# Mutating a minibinder against a Pasteurellaceae Sel1 repeat

The target was a Sel1 repeat sequence from Pasteurellaceae, possibly one domain of a larger protein. Its site was a mostly helical surface mixing tyrosines, aliphatic side chains and charged groups. The 68-residue binder met it mainly through the second of its two helices. Every structure, gain and loss below was calculated, not measured.

Target: MNWGIVYPQDYKKAKYYYELSANQGDSDAQLNLGTLYYNGKGVHQDSQKAKYYYELSANQGDSNALLYLADLYIFGKGVTRNQEKAEYYLRLSANQGNTKAIELLDILNKYPNK

Starting binder: SEEEEIEELIEELEAIAEELREMLEELKEAIKGGGDDDETTPLFKEFREKYAMVVFLLYILEREMKSQ

This is the structural model for those sequences.
Amino acid sequence: MNWGIVYPQDYKKAKYYYELSANQGDSDAQLNLGTLYYNGKGVHQDSQKAKYYYELSANQGDSNALLYLADLYIFGKGVTRNQEKAEYYLRLSANQGNTKAIELLDILNKYPNK
Amino acid sequence: SEEEEIEELIEELEAIAEELREMLEELKEAIKGGGDDDETTPLFKEFREKYAMVVFLLYILEREMKSQ
């Protein structure tokens, strides 16, 4: 019995509604639409589109979008891997009060690059 | 010690991975139950935040293992 399995059409519905809200400038919708592209749920996976929507959300002051941009650069998902850029976005997110980014920055400081 | 640092990172990764598994089940139930944007958006956002933490912890673990 496939309890709790999310079917592909449910993600296509989510994509449809996030697109409507994102086109109206809703930063949470932009963030979530970026995440659908990041994971390839309800859409063909496309990390460059994920980056695009995360940038739109970040430009509206969404500190989670900055954290997710850092995520893309840390292992080079849809972009050339760039650890300095990833840590830059992490610090920007933390400076905006993102609690997860603050936690990650604290951990990163415990394990300094040699 | 280097071994203690790697073990601590692995333990933290394991704890977050378990949280992600629990959150994924919660999200699946919300979507399956016909949940609207008010129910699914916070869950989806929280899941993505925890996932980003895993990605960064894996990066730190990679650096520590290479320095060993």

Each mutant was made from the best design so far and compared with it. Mutations always refer to the binder.

## 1. p.Glu49Arg and p.Leu58Phe

Binder Glu49 hydrogen-bonded to target Asn64 and lay against Tyr68 and Lys100, while binder Leu58 touched target Phe75. With these mutations, the predicted association deteriorated sharply, and the starting design stayed. No reliable binding mode emerged. Arginine may have been too long, or repelled by the target's lysine.

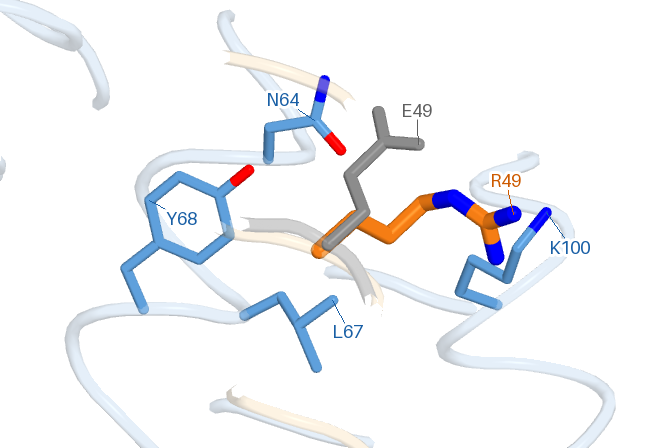
Binder p.Glu49Arg overlaid on the earlier pose near target Asn64, Tyr68 and Lys100, with the old side chain gray, the new one orange and target residues blue. These views use one predicted model apiece and draw its polar contacts as dashes; the text goes by what most predictions agree on, which may be fewer bonds.

## 2. p.Arg48Tyr, p.Glu49Phe and p.Ala52Ile

Binder Arg48 formed a salt bridge with target Asp71, hydrogen-bonded to Tyr54 and touched Thr35, Tyr38 and Tyr68. Binder Glu49 and Ala52 also met target Tyr68. In silico, affinity fell steeply, so the mutant was dropped. Its placement was uncertain, but three bulky replacements could have crowded that tyrosine while removing polar bonds.

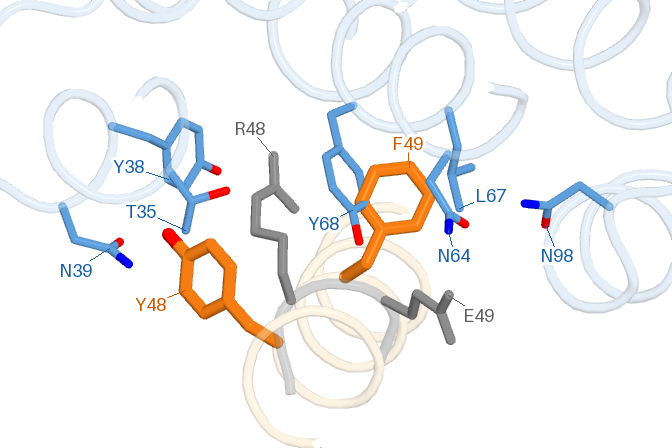
Binder p.Arg48Tyr and p.Glu49Phe overlaid on the earlier pose near target Tyr38, Asn64 and Tyr68.

## 3. p.Glu29Ala, p.Tyr59His and p.Arg63Val

Binder Glu29 only grazed target Gly4. Binder Tyr59 rested against target Ile74, Phe75 and Gln83 and hydrogen-bonded to Glu87, which also formed a salt bridge with binder Arg63. These mutations greatly weakened predicted binding and were discarded. The model could not settle on an arrangement, perhaps because target Glu87 had lost both partners.

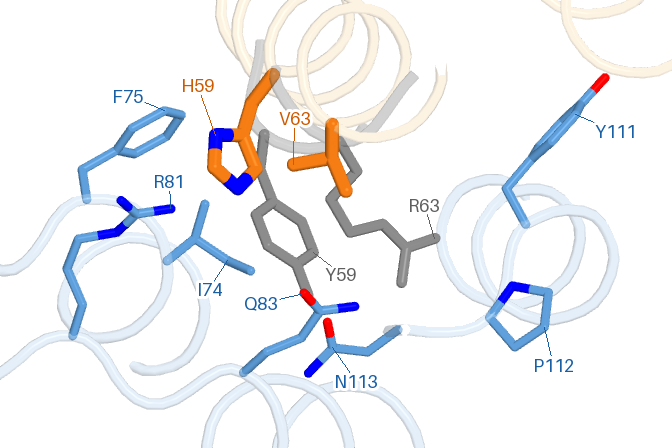
Binder p.Tyr59His and p.Arg63Val near target Ile74, Phe75 and Tyr111.

## 4. p.Tyr51His and p.Tyr59Gln

Binder Tyr51 leaned on target Tyr38, and binder Tyr59 linked target Ile74, Phe75 and Glu87. The modelled interaction lost much of its strength, and neither mutation was kept. No trustworthy complex resulted. Both replacements were smaller and more polar, probably covering less hydrophobic surface.

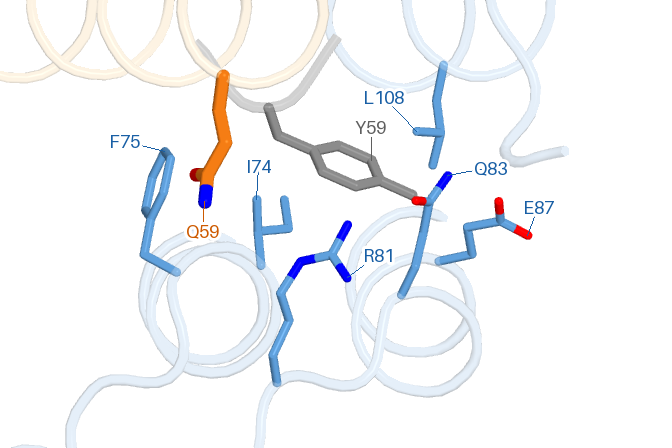
Binder p.Tyr59Gln near target Ile74, Phe75 and Glu87.

## 5. p.Glu5Tyr and p.Tyr59Phe

Binder Glu5 touched target Tyr111, and the hydroxyl of binder Tyr59 bonded to target Glu87. Our model estimated that this pair severely diminished binding, so the starting design remained. The mutant had no dependable placement. Phenylalanine kept the ring but lacked the hydroxyl, a plausible cost, though the added tyrosine could also have mattered.

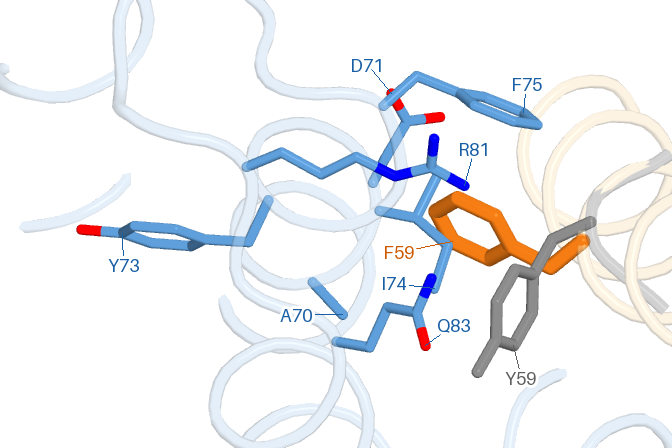
Binder p.Tyr59Phe overlaid on the earlier pose near target Ile74, Phe75 and Gln83.

## 6. p.Glu29Ala, p.Phe44Leu and p.Glu64Tyr

Binder Glu29 was peripheral, Phe44 sat against target Asn32, Thr35 and Leu36, and binder Glu64 touched target Tyr111. With these mutations, the computed association improved, making this the best design so far.

Binder Leu44 exchanged target Leu36 for Tyr18, binder Tyr64 stayed against target Tyr111, and Ala29 made no lasting contact. Binder Arg63 gained a hydrogen bond to the backbone of target Leu108. Aromatic pairing or an easier fit for leucine may have helped, but neither was tested alone.

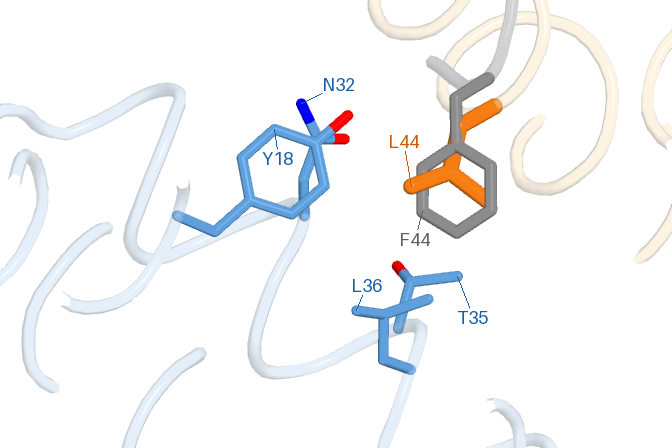
Binder p.Phe44Leu near target Tyr18, Asn32, Thr35 and Leu36.

## 7. p.Arg48Phe, p.Phe56Tyr and p.Leu58Ile

Binder Arg48 paired with target Asp71, and binder Leu58 met target Phe75. Binder Phe56 sat among target Leu67, Ala70, Ile74, Leu90 and Leu104. In silico, affinity dropped heavily, and the mutant was set aside. Its docking was unresolved. Losing the salt bridge and pushing a hydroxyl into a hydrophobic pocket were both possible causes.

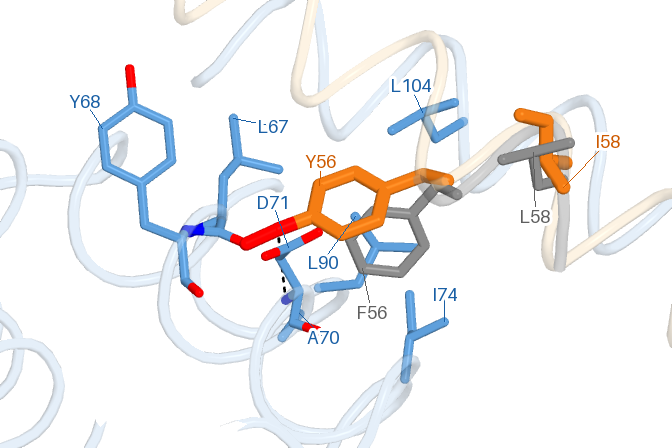
Binder p.Phe56Tyr and p.Leu58Ile near target Leu67, Ile74, Leu90 and Leu104.

## 8. p.Lys32Ala and p.Gly35Pro

Binder Lys32 brushed target Ile5 and Asp10, while Gly35, in the binder's loop, had no consistent partner. These mutations strengthened predicted binding, and both were carried forward.

Binder Ala32 remained marginal, but Pro35 settled against target Lys13, Ala14 and Tyr17. Binder Thr41 also gained a backbone hydrogen bond with target Asn32. Proline may have added contact surface and stiffened the loop, although alanine could have helped by favoring the helix.

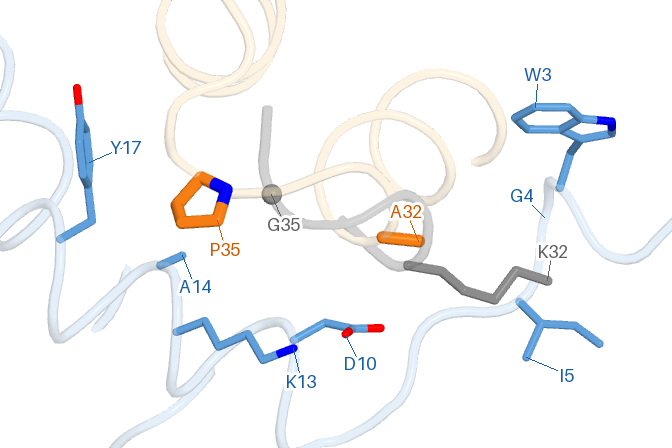
Binder p.Gly35Pro and p.Lys32Ala near target Asp10, Lys13, Ala14 and Tyr17.

## 9. p.Leu9Ser and p.Leu57Glu

Binder Leu9 touched target Tyr111, and binder Leu57 lay against target Leu104 and Ile107. The modelled interaction became far weaker than that of mutant 8, which was retained. No credible complex formed. Serine offered little hydrophobic surface, and a glutamate against aliphatic side chains would probably be costly to bury.

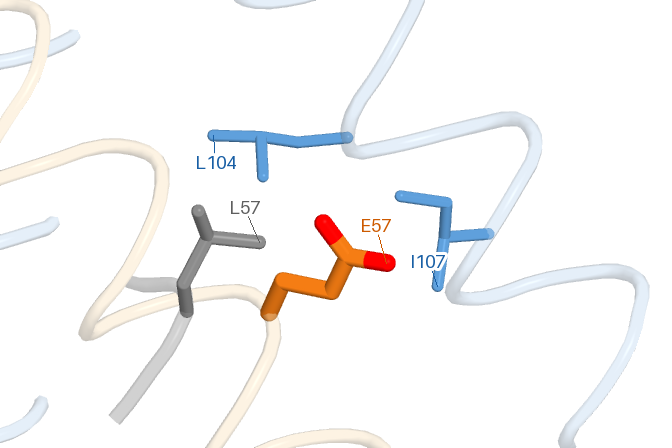
Binder p.Leu57Glu near target Leu104 and Ile107.

## 10. p.Glu49Ser and p.Phe56Ile

By this stage binder Glu49 only skimmed target Asn64, Tyr68 and Lys100, while binder Phe56 still occupied the hydrophobic pocket. Our model estimated that these mutations boosted binding, giving a new best design so far.

Binder Ser49 hydrogen-bonded to target Asn64 and Tyr68, and binder Glu46 gained a salt bridge with target Lys100. Binder Ile56 kept only target Leu90 and Leu104. A short polar side chain seemed to suit position 49, and smaller residues may have let the helix seat better, but the credit could not be divided.

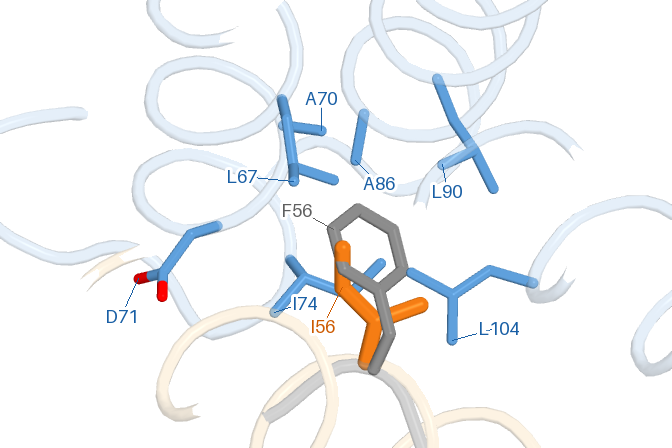
Binder p.Phe56Ile near target Leu67, Ile74, Leu90 and Leu104.

## 11. p.Arg48Phe and p.Met53Leu

Binder Arg48 bonded to target Asp71 and Tyr54, and binder Met53 stretched across target Lys100, Glu103 and Leu104. With this pair, the predicted association worsened greatly, so mutant 10 stayed.

Binder Phe48 touched only target Thr35 and Tyr68, and binder Leu53 only target Leu104. The ring could not replace arginine's polar bonds, which likely hurt, as may leucine's shorter reach.

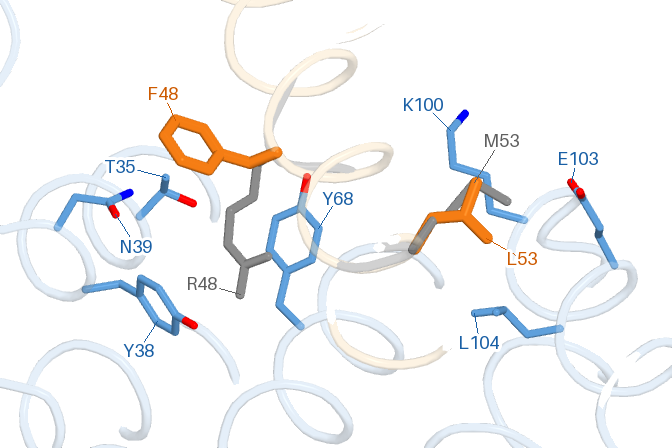
Binder p.Arg48Phe and p.Met53Leu near target Thr35, Tyr68, Lys100 and Leu104.

## 12. p.Lys45His and p.Arg48Phe

Binder Lys45 and Arg48 formed salt bridges with target Asp28 and Asp71, respectively. In silico, affinity was much lower, and the pair was rejected.

Binder His45 found a hydrogen bond to target Asn32, but both salt bridges vanished, along with binder Thr41's hydrogen bonds. Largely neutral rings were probably poor partners for these aspartates.

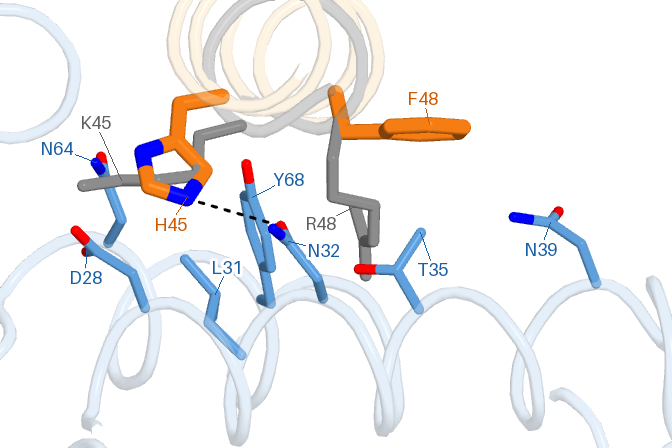
Binder p.Lys45His and p.Arg48Phe near target Asp28, Asn32 and Tyr68.

## 13. p.Gly33Lys and p.Lys45His

Binder Gly33 had no regular target contact, while binder Lys45 paired with target Asp28 and touched Leu31. These mutations drastically weakened predicted binding and were not kept. The binder's position was left uncertain. Losing the charge at 45 may again have hurt, or replacing glycine may have strained the end of the first helix.

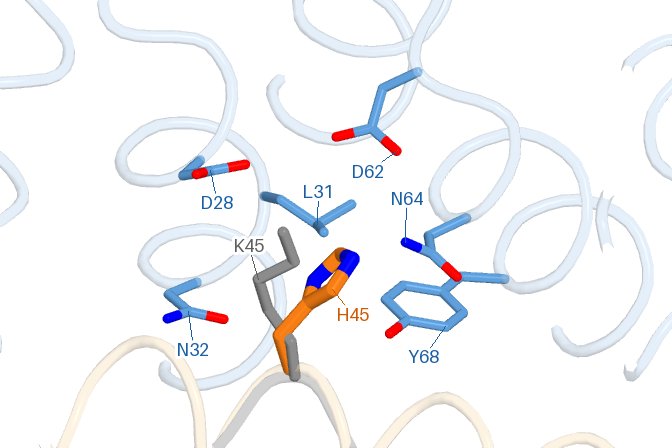
Binder p.Lys45His overlaid on the earlier pose near target Asp28, Leu31 and Asn32.

## 14. p.Leu44Tyr and p.Lys50Ser

Binder Leu44 rested on target Asn32 and Thr35, and binder Lys50 just reached target Lys100. The computed interaction lost a great deal of strength against mutant 10, which remained in place.

The binder docked differently, with Tyr44 against target Tyr111 and hydrogen-bonded to the backbone of Pro112. Binder Ser50 made no stable contact. Since phenylalanine had fitted at 44, the hydroxyl was a suspect, but the contacts did not explain the move.

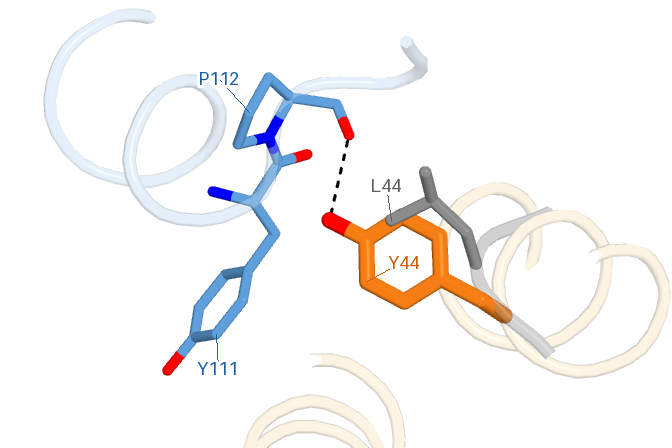
Binder p.Leu44Tyr near target Tyr111 and Pro112, with the old binder overlaid on the new pose.

## 15. p.Arg48Asn and p.Leu58Val

Binder Arg48 reached target Asp71 and Tyr54, and binder Leu58 touched target Phe75. Our model estimated a large loss of binding, so both mutations were dropped.

Binder Val58 still met target Phe75, whereas binder Asn48 retained only target Thr35 and Tyr68. A new salt bridge between binder Lys45 and target Asp62 did not compensate. Polarity without arginine's length and charge was probably insufficient.

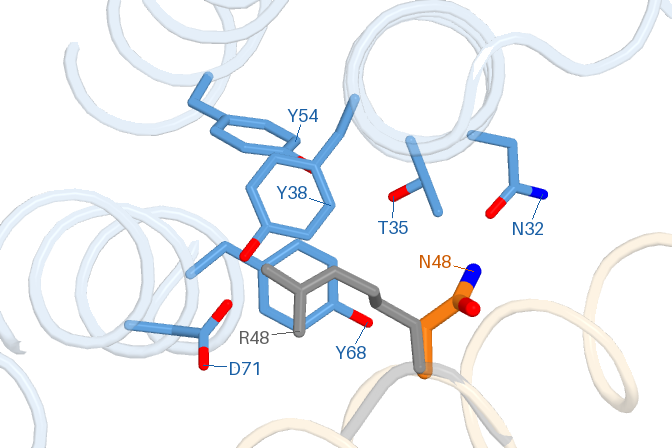
Binder p.Arg48Asn near target Thr35, Tyr54, Tyr68 and Asp71.

## 16. p.Ser49Ala and p.Tyr59Phe

Binder Ser49 hydrogen-bonded to target Asn64 and Tyr68, and binder Tyr59 to target Glu87. With these mutations, the predicted association deteriorated severely, and they were discarded. No convincing placement emerged. Each mutation removed just a hydroxyl, suggesting that at least one of those groups mattered.

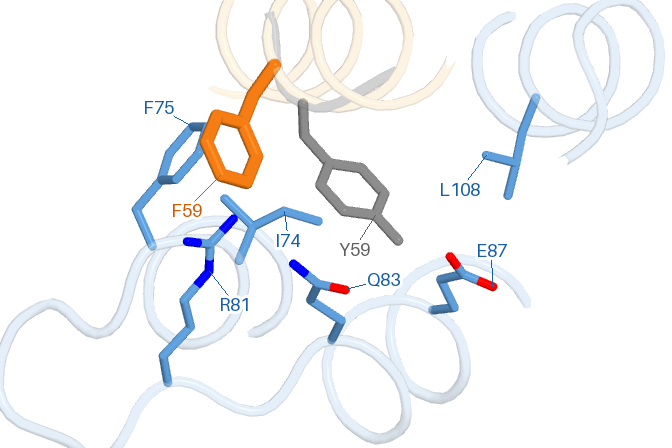
Binder p.Ser49Ala's companion mutation, p.Tyr59Phe, overlaid on the earlier pose near target Ile74, Phe75 and Glu87.

## What the predictions favored

Mutant 10 was the best overall, with a confidently modelled interface and far better predicted binding than the start. It carried p.Glu29Ala, p.Lys32Ala, p.Gly35Pro, p.Phe44Leu, p.Glu49Ser, p.Phe56Ile and p.Glu64Tyr.

Final binder: SEEEEIEELIEELEAIAEELREMLEELKAAIAGGPDDDETTPLLKEFRSKYAMVVILLYILERYMKSQ

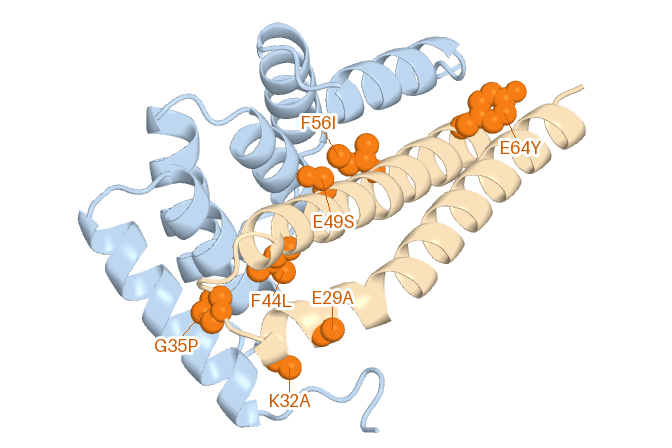
The final complex, with the target pale blue, the binder pale orange and the changed side chains as orange spheres.

Because mutations always came in groups, preferences at single positions were inferences. The predictions favored long, positive side chains at binder Lys45, Arg48 and Arg63, facing target Asp28, Asp71 and Glu87. They also favored hydroxyls on a small residue at 49, for target Asn64 and Tyr68, and on an aromatic ring at 59, for target Glu87.

Between these polar anchors, binder Met53, Ile56, Leu57 and Ile60 covered target Leu90, Leu104, Ile107 and Leu108, while binder Leu58 met target Phe75. Toward the edges, the favored design had leucine at 44, proline at 35 against target Tyr17, and tyrosine at 64 against target Tyr111.

The predictions argued against replacing binder Arg48 or Tyr59, since every mutant that did so fared far worse. They also discouraged histidine at 45, arginine or phenylalanine at 49, tyrosine at 44, and a hydroxyl or charge at the hydrophobic positions 56 and 57.